Side-chain replacements in an antibody Fv modelled against a GST N-terminal domain-containing protein

The target was a GST N-terminal domain-containing protein from Pseudomonadota, possibly one domain of a longer chain. The site was a mostly helical surface with adjoining loop residues. All structures and outcomes came from computational prediction, and binding was never measured.

Target: MATELGHKLTLEPIAASPVAPEPHPDLLAVNPLGKVPALQLPSGRVLYGSQVICRYLGQGTPFYPDGDAHWDAVTREALADGLVDAALLARYENHLRPEALRWSDWAKGQMAKVNRALDAMEATRPDAARFDIGDVATGCALGYLDFRYPEIDWRGQYPHLQAFAGIIFARDSFRDTVPA

Starting Fv: VH: EVQLQESGPSLVKPSQTLSLTCSVTGDSNEYNSGSWIRKFPGNKLEYMGYIRYNGVTYYHPSLKSRISITRDTSKNQYYLQLNSVTTEDTATYYCARNSLKYWGQGTSVTVSS VL: DIVLTQSPATLSVTPGDSVSLSCRASQSVYDYLHWYQQKSHESPRLLIKYANQLLSGIPSRFSGSGSGTDFTLSINSVETEDFGMYFCQQNFGGQWTFGGGTKLEIK

In silico complex, binder last:
């Protein structure tokens, strides 16, 4: 978001883990949930939560359109965020939870959500020329799958998402932020 | 191990419907699509189409009016129907999964009177 | 329709040679280009997906490069088991097509 809008940010990386017994003290000072991201404004006000931060940076721009387009965009953002949430929960269950405590049917249910979300995204026939907050979130969700779930060949099964991603991933904001 | 096997008639008369079955065995990702491909005499390959786990299909435009791909999840099978065949439909037919990573052995089909 | 043109149609080489096979698309397919090997009496075998991603279990002497309209499959030091047909395939958008193939044969 910030790169697309030309905002300049000072980045302070802070580690956060759902299984760490104590979050970093600096993170707790600005976010009571101990989660990233957090944004501190020049006034000293702190915003936390990715949706809140994106709204602050992008309000009044085409990323957050008016009218029915607004509700379409934020609903697609919610779908994309929900996909990532389900994928994270399945990953935590399969990699962080002690093996003797894992519940395979629950993890399968999370992956079913991921696959239904991909079907719904494909059905919307995403348009890379539009590029609102829903499109940004969709691109980020597909990038997350590339990073953590390379075995999911969504490009082979979803031609509209595949075409959309081919254009969106070429943008500087996406290319320069690919996780390693 | 994921295994695929095509079954159906080896000879079909012109103007009839070609019907093939792909049987899938082994532990596989249930969300992978099922595809049909054919190879003509002369070693030319044609992608025919696929069906996703939820029944959504994609067909090659040249076949769209004649092709139907369906699925029976309870039998772990998917099916090809090609209507109004001609001698130009003589080919070896393959089923495949996981974006053409896993292939069946192929079944030879001849269209002749 | 997106047409894939493979060249040469036949390539005769001695084991140990290094070779390159060409696939040209009639319009950009981005990186949605894949390479298959098919030996006599066998089903096609996927070698490389998405232009340059080598599948697990495929020898490292195979590599892929290119994007857009021009793609190359390279075999460094051809071995006797590598002889056979090689196909490119694209799946950009709603059109899936194969190239006409290149036959790699012993000189």

Residues were numbered sequentially along each chain; those marked VH or VL belonged to the binder, and all others to the target. Initially, VH covered Asn115, Asp119, Glu122, Asp153 and Gln157 through Pro159, while VL met Asp153, Arg155, Gln162, Ala163, Gly166 and Ile167.

(1) The VL Y30F mutant's predicted affinity stayed about level with that of the starting design, which was retained. In CDR-L1, VL Tyr30 had packed against Gly166 and Ile167, whereas phenylalanine only grazed Gly166. Neither the hydroxyl nor close packing appeared essential here.

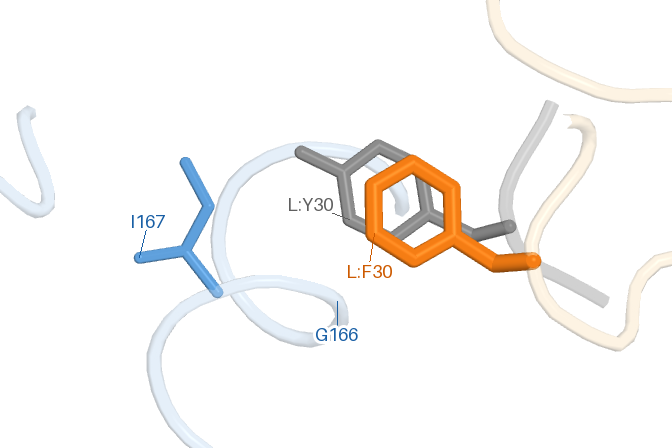
VL Y30F beside Gly166 and Ile167, with the old side chain gray, the new one orange and target residues blue. Each close-up shows one of several predicted models, with close polar atoms joined by dashes; the discussion ignores those that don't recur across predictions.

(2) The binder bearing VH Y53K and S99E with VL Y30S and F92Y was predicted to stick far worse than the best design so far. No reliable complex emerged. VH Tyr53 had contacted Asn115 and hydrogen-bonded to Asp119, VH Ser99 had bonded to Asp153, and the VL rings had rested on Gly166, Ile167 and Ala163. Glutamate near Asp153 could have been repelled, but no replacement was isolated.

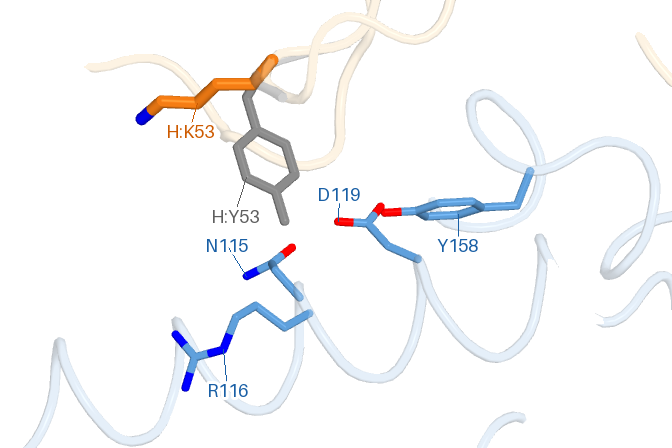
VH Y53K, overlaid on the earlier design's pose, with Asn115, Arg116, Asp119 and Tyr158.

(3) With VH Y31L, the modelled binder held the target far less firmly, and its placement became uncertain. VH Tyr31, in CDR-H1, had packed against Asn115. A broad, flat ring with a polar tip presumably suited this amide-bearing surface better than a short, branched hydrocarbon.

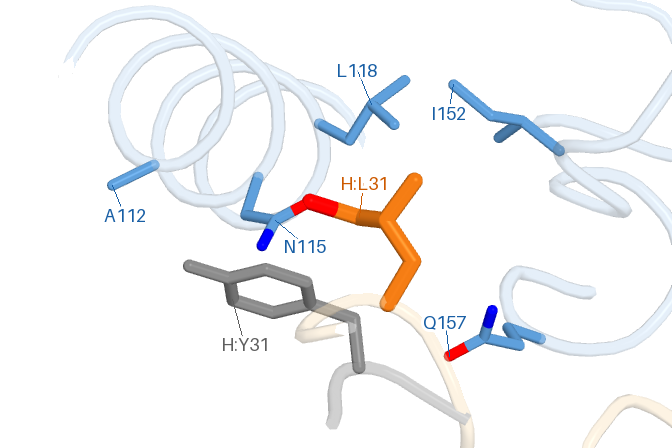
VH Y31L among Ala112, Asn115, Leu118, Ile152 and Gln157.

(4) VH N32Q with Y58W likely made the binder looser than the best design so far. VH residue 32 still only brushed Gln157. In CDR-H2, tryptophan kept neither the Glu122 hydrogen bond nor the Pro159 packing of VH Tyr58. VH Ser33 also lost its packing on Gln157, VH Tyr50 its bond to that residue's backbone, and VH Tyr53 its packing on Asn115, suggesting that added bulk had disturbed neighbouring contacts.

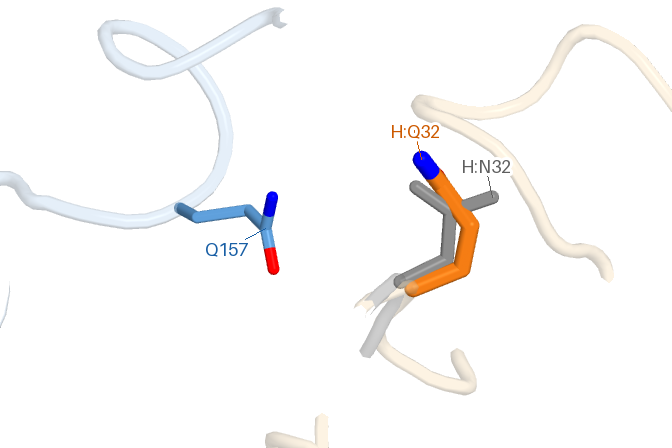
VH N32Q next to Gln157.

(5) The predicted affinity of the VH N32D and R52D mutant sank far below that of the best design so far. It could not be placed with confidence. VH Asn32 had hardly reached Gln157, but VH Arg52 had bonded to its backbone and packed against both it and Tyr158. Aspartate lacked arginine's reach and hydrogen-bond donors, and the added negative charge plausibly suited the area around Asp119 and Glu122 poorly.

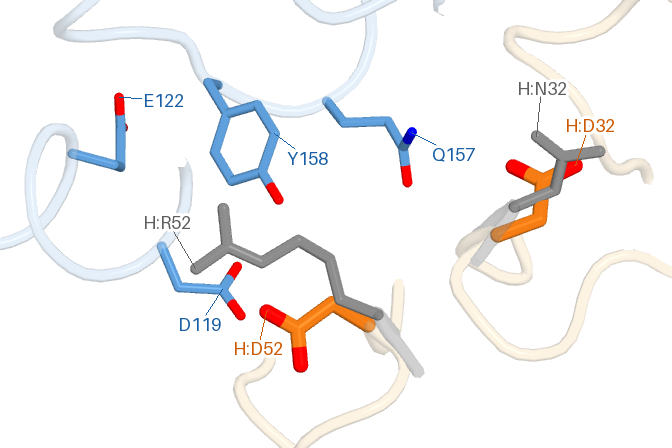
VH R52D and N32D, overlaid on the earlier design's pose, with Asp119, Glu122, Gln157 and Tyr158.

(6) The binder bearing VH Y31Q and Y53K with VL Y50R and G94R was expected to stick far worse. The model found no dependable arrangement. The replacements removed the rings at Asn115 and Asp119, along with VL Tyr50, which had bonded to Asp153 and packed against Arg155. VL Gly94 had merely skimmed Pro159. Repulsion between the new arginines and Arg155 was possible, but individual effects were inseparable.

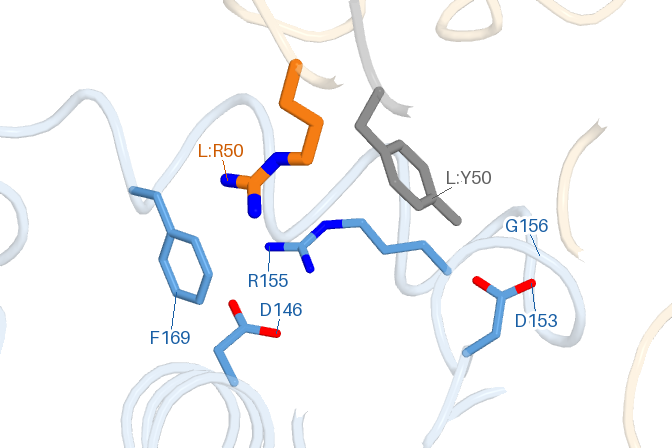
VL Y50R with Asp146, Asp153, Arg155, Gly156 and Phe169.

(7) With VL Y30I and G93V, the modelled binder held the target about as firmly, and the starting design remained in place. Isoleucine gave up the packing on Gly166 and Ile167. Valine, in CDR-L3, preserved the backbone hydrogen bond to Gln162 and packed against Ala163, which VL Phe92 no longer did. Gains and losses may have cancelled.

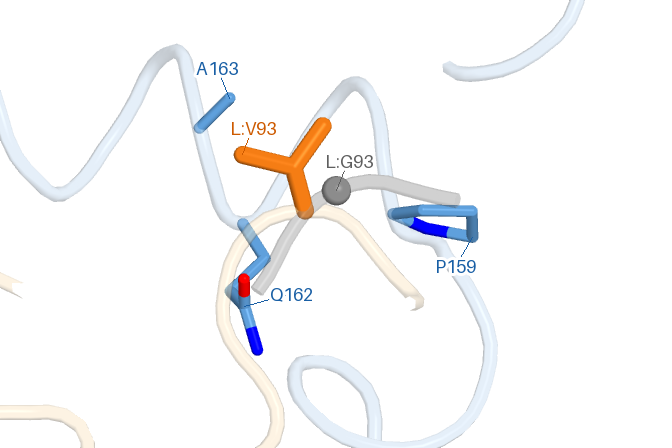
VL G93V with Pro159, Gln162 and Ala163.

(8) VH Y58L with VL Y30F likely made the binder tighter, and this mutant became the best design so far. Phenylalanine here retained the packing on Gly166 and Ile167, while leucine gave up the Glu122 bond and steady packing on Pro159. Because VL Y30F alone had been neutral, the gain probably involved VH Leu58, alone or in combination, although the contacts did not explain it.

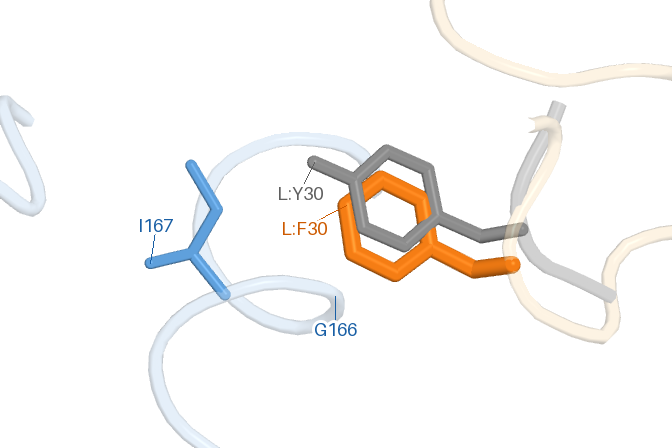
VL Y30F with Gly166 and Ile167.

(9) The VH L100G mutant's predicted affinity rose above that of the best design so far, and the replacement was carried forward. Neither residue at this CDR-H3 position touched the target consistently, and VL Trp96 lost its packing on Gly156. Glycine may have let the loop settle more comfortably, but no new contact accounted for the gain.

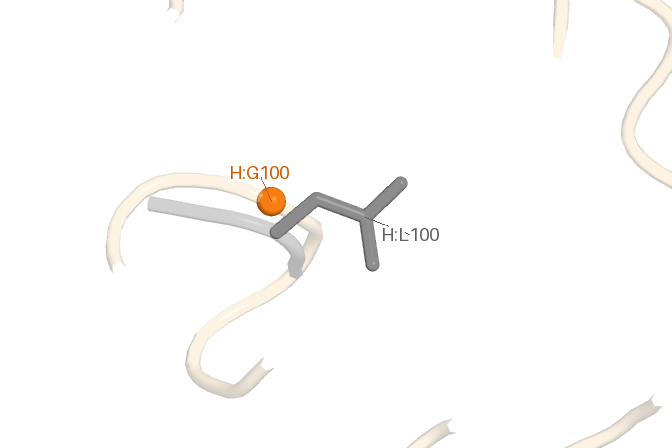
VH L100G, with no target residue near enough to be drawn.

(10) The binder bearing VH S99Y and VL Y32P was predicted to stick far worse than the best design so far. Its position on the target was unresolved. VH Ser99 had bonded to Asp153, while VL Tyr32 had packed against Arg155, Gln162 and Gly166 and bonded to the backbones of the latter two. Proline could not reproduce that reach, and tyrosine may have crowded the serine's space; either could have sufficed.

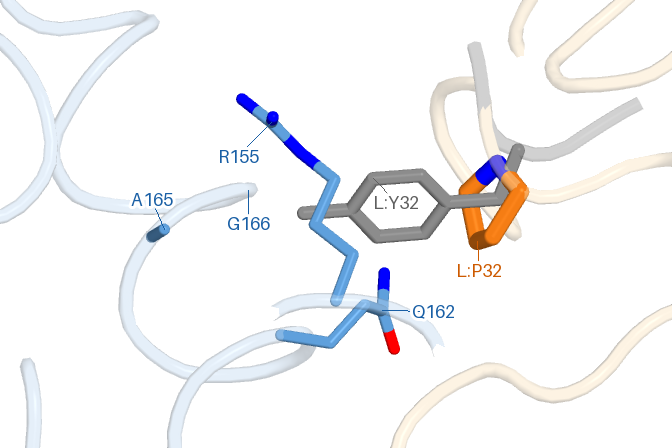
VL Y32P with Arg155, Gln162, Ala165 and Gly166.

(11) With VH N32Y and VL Y50F, the modelled binder held the target far less firmly. No trustworthy pose was obtained. A large ring replaced an asparagine at the fringe of Gln157, and VL residue 50, in CDR-L2 beside Arg155, lost the hydroxyl that had bonded to Asp153. Crowding within CDR-H1 was one possible cause, but the pairing left this open.

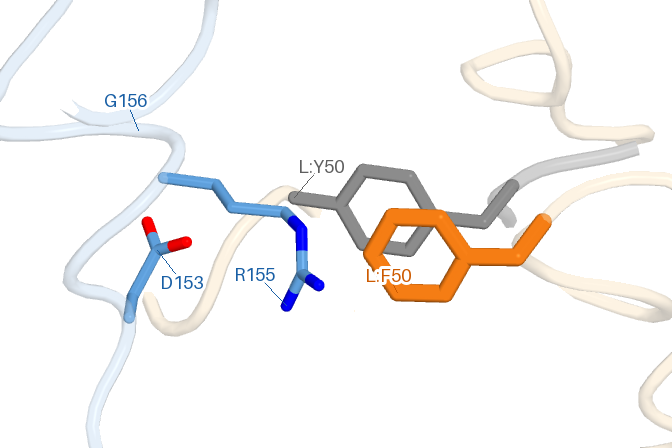
VL Y50F with Asp153, Arg155 and Gly156.

(12) VH Y31F with S99K likely made the binder far looser than the best design so far. The complex again lacked a reliable structure. Phenylalanine kept the ring that had met Asn115 but not its hydroxyl. Lysine, although opposite in charge to Asp153, may have been too long to replace serine's hydrogen bond. Neither effect was isolated.

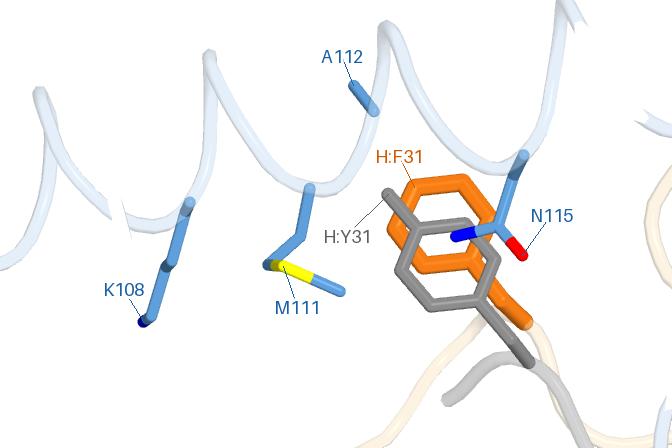
VH Y31F with Lys108, Met111, Ala112 and Asn115.

(13) The VH L58V mutant's predicted affinity fell below that of the best design so far. Leucine had lightly touched Pro159, whereas the shorter valine made no lasting contact. This suggested a size or shape preference, although so slight a contact explained the loss only weakly.

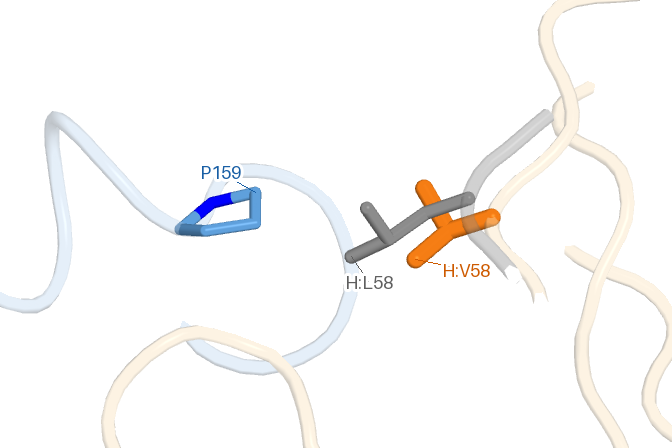
VH L58V near Pro159.

(14) The binder bearing VL D31S, L33V, Y50I and G93L was predicted to stick better than the best design so far, and all were kept. VL residues 31 and 33 had no steady target contact before or after. Isoleucine still packed against Arg155 without bonding to Asp153, so that bond was dispensable in this combination. Leucine kept the backbone bond to Gln162 and added packing on Ala163, this time alongside VL Phe92, while VL Asn91 gained a further bond to Gln162. These additions plausibly helped, but no single replacement could be credited.

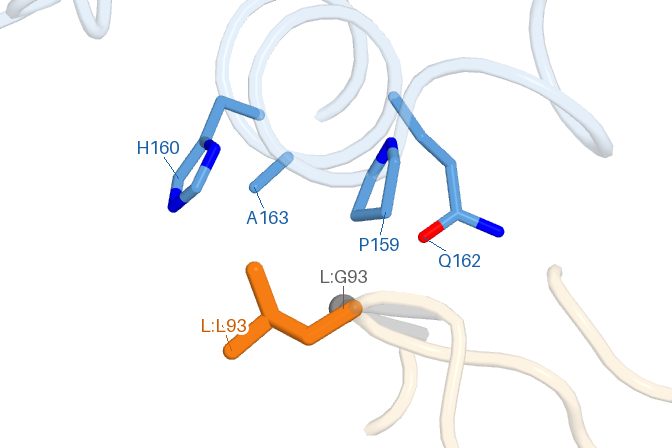
VL G93L with Pro159, His160, Gln162 and Ala163.

Mutant 14 was the best overall, with predicted binding far stronger than at the start and a confidently modelled interface. It carried VH Y58L and L100G with VL Y30F, D31S, L33V, Y50I and G93L.

Final Fv: VH: EVQLQESGPSLVKPSQTLSLTCSVTGDSNEYNSGSWIRKFPGNKLEYMGYIRYNGVTLYHPSLKSRISITRDTSKNQYYLQLNSVTTEDTATYYCARNSGKYWGQGTSVTVSS VL: DIVLTQSPATLSVTPGDSVSLSCRASQSVFSYVHWYQQKSHESPRLLIKIANQLLSGIPSRFSGSGSGTDFTLSINSVETEDFGMYFCQQNFLGQWTFGGGTKLEIK

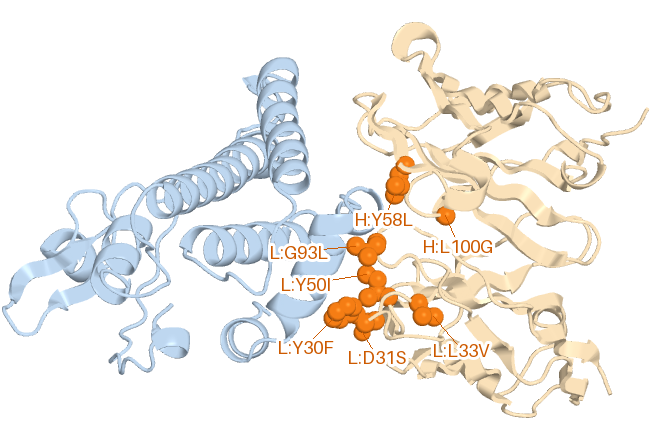
The whole final complex, with the target pale blue, the binder pale orange and side chains differing from the start as orange spheres.

Overall, the predictions favored a hydrogen-bonded core: VH Ser33, Tyr50 and Arg52 around Gln157, VH Tyr53 and Asn54 at Asp119, a small VH Ser99 at Asp153, and VL Tyr32 and Asn91 at Gln162. VH Tyr31 against Asn115 was the clearest individual preference. Around this core, they accepted nonpolar side chains: VL Phe30 on Gly166 and Ile167, VL Ile50 on Arg155, and VL Phe92 and Leu93 on Ala163. They preferred leucine to valine at VH 58 and glycine to leucine at VH 100, and did not require a bond to Glu122. They disfavored leucine at VH 31 and every mutant that introduced a charged residue or altered VH Asn32, Arg52, Tyr53, Ser99 or VL Tyr32, although those replacements were tested only in combination.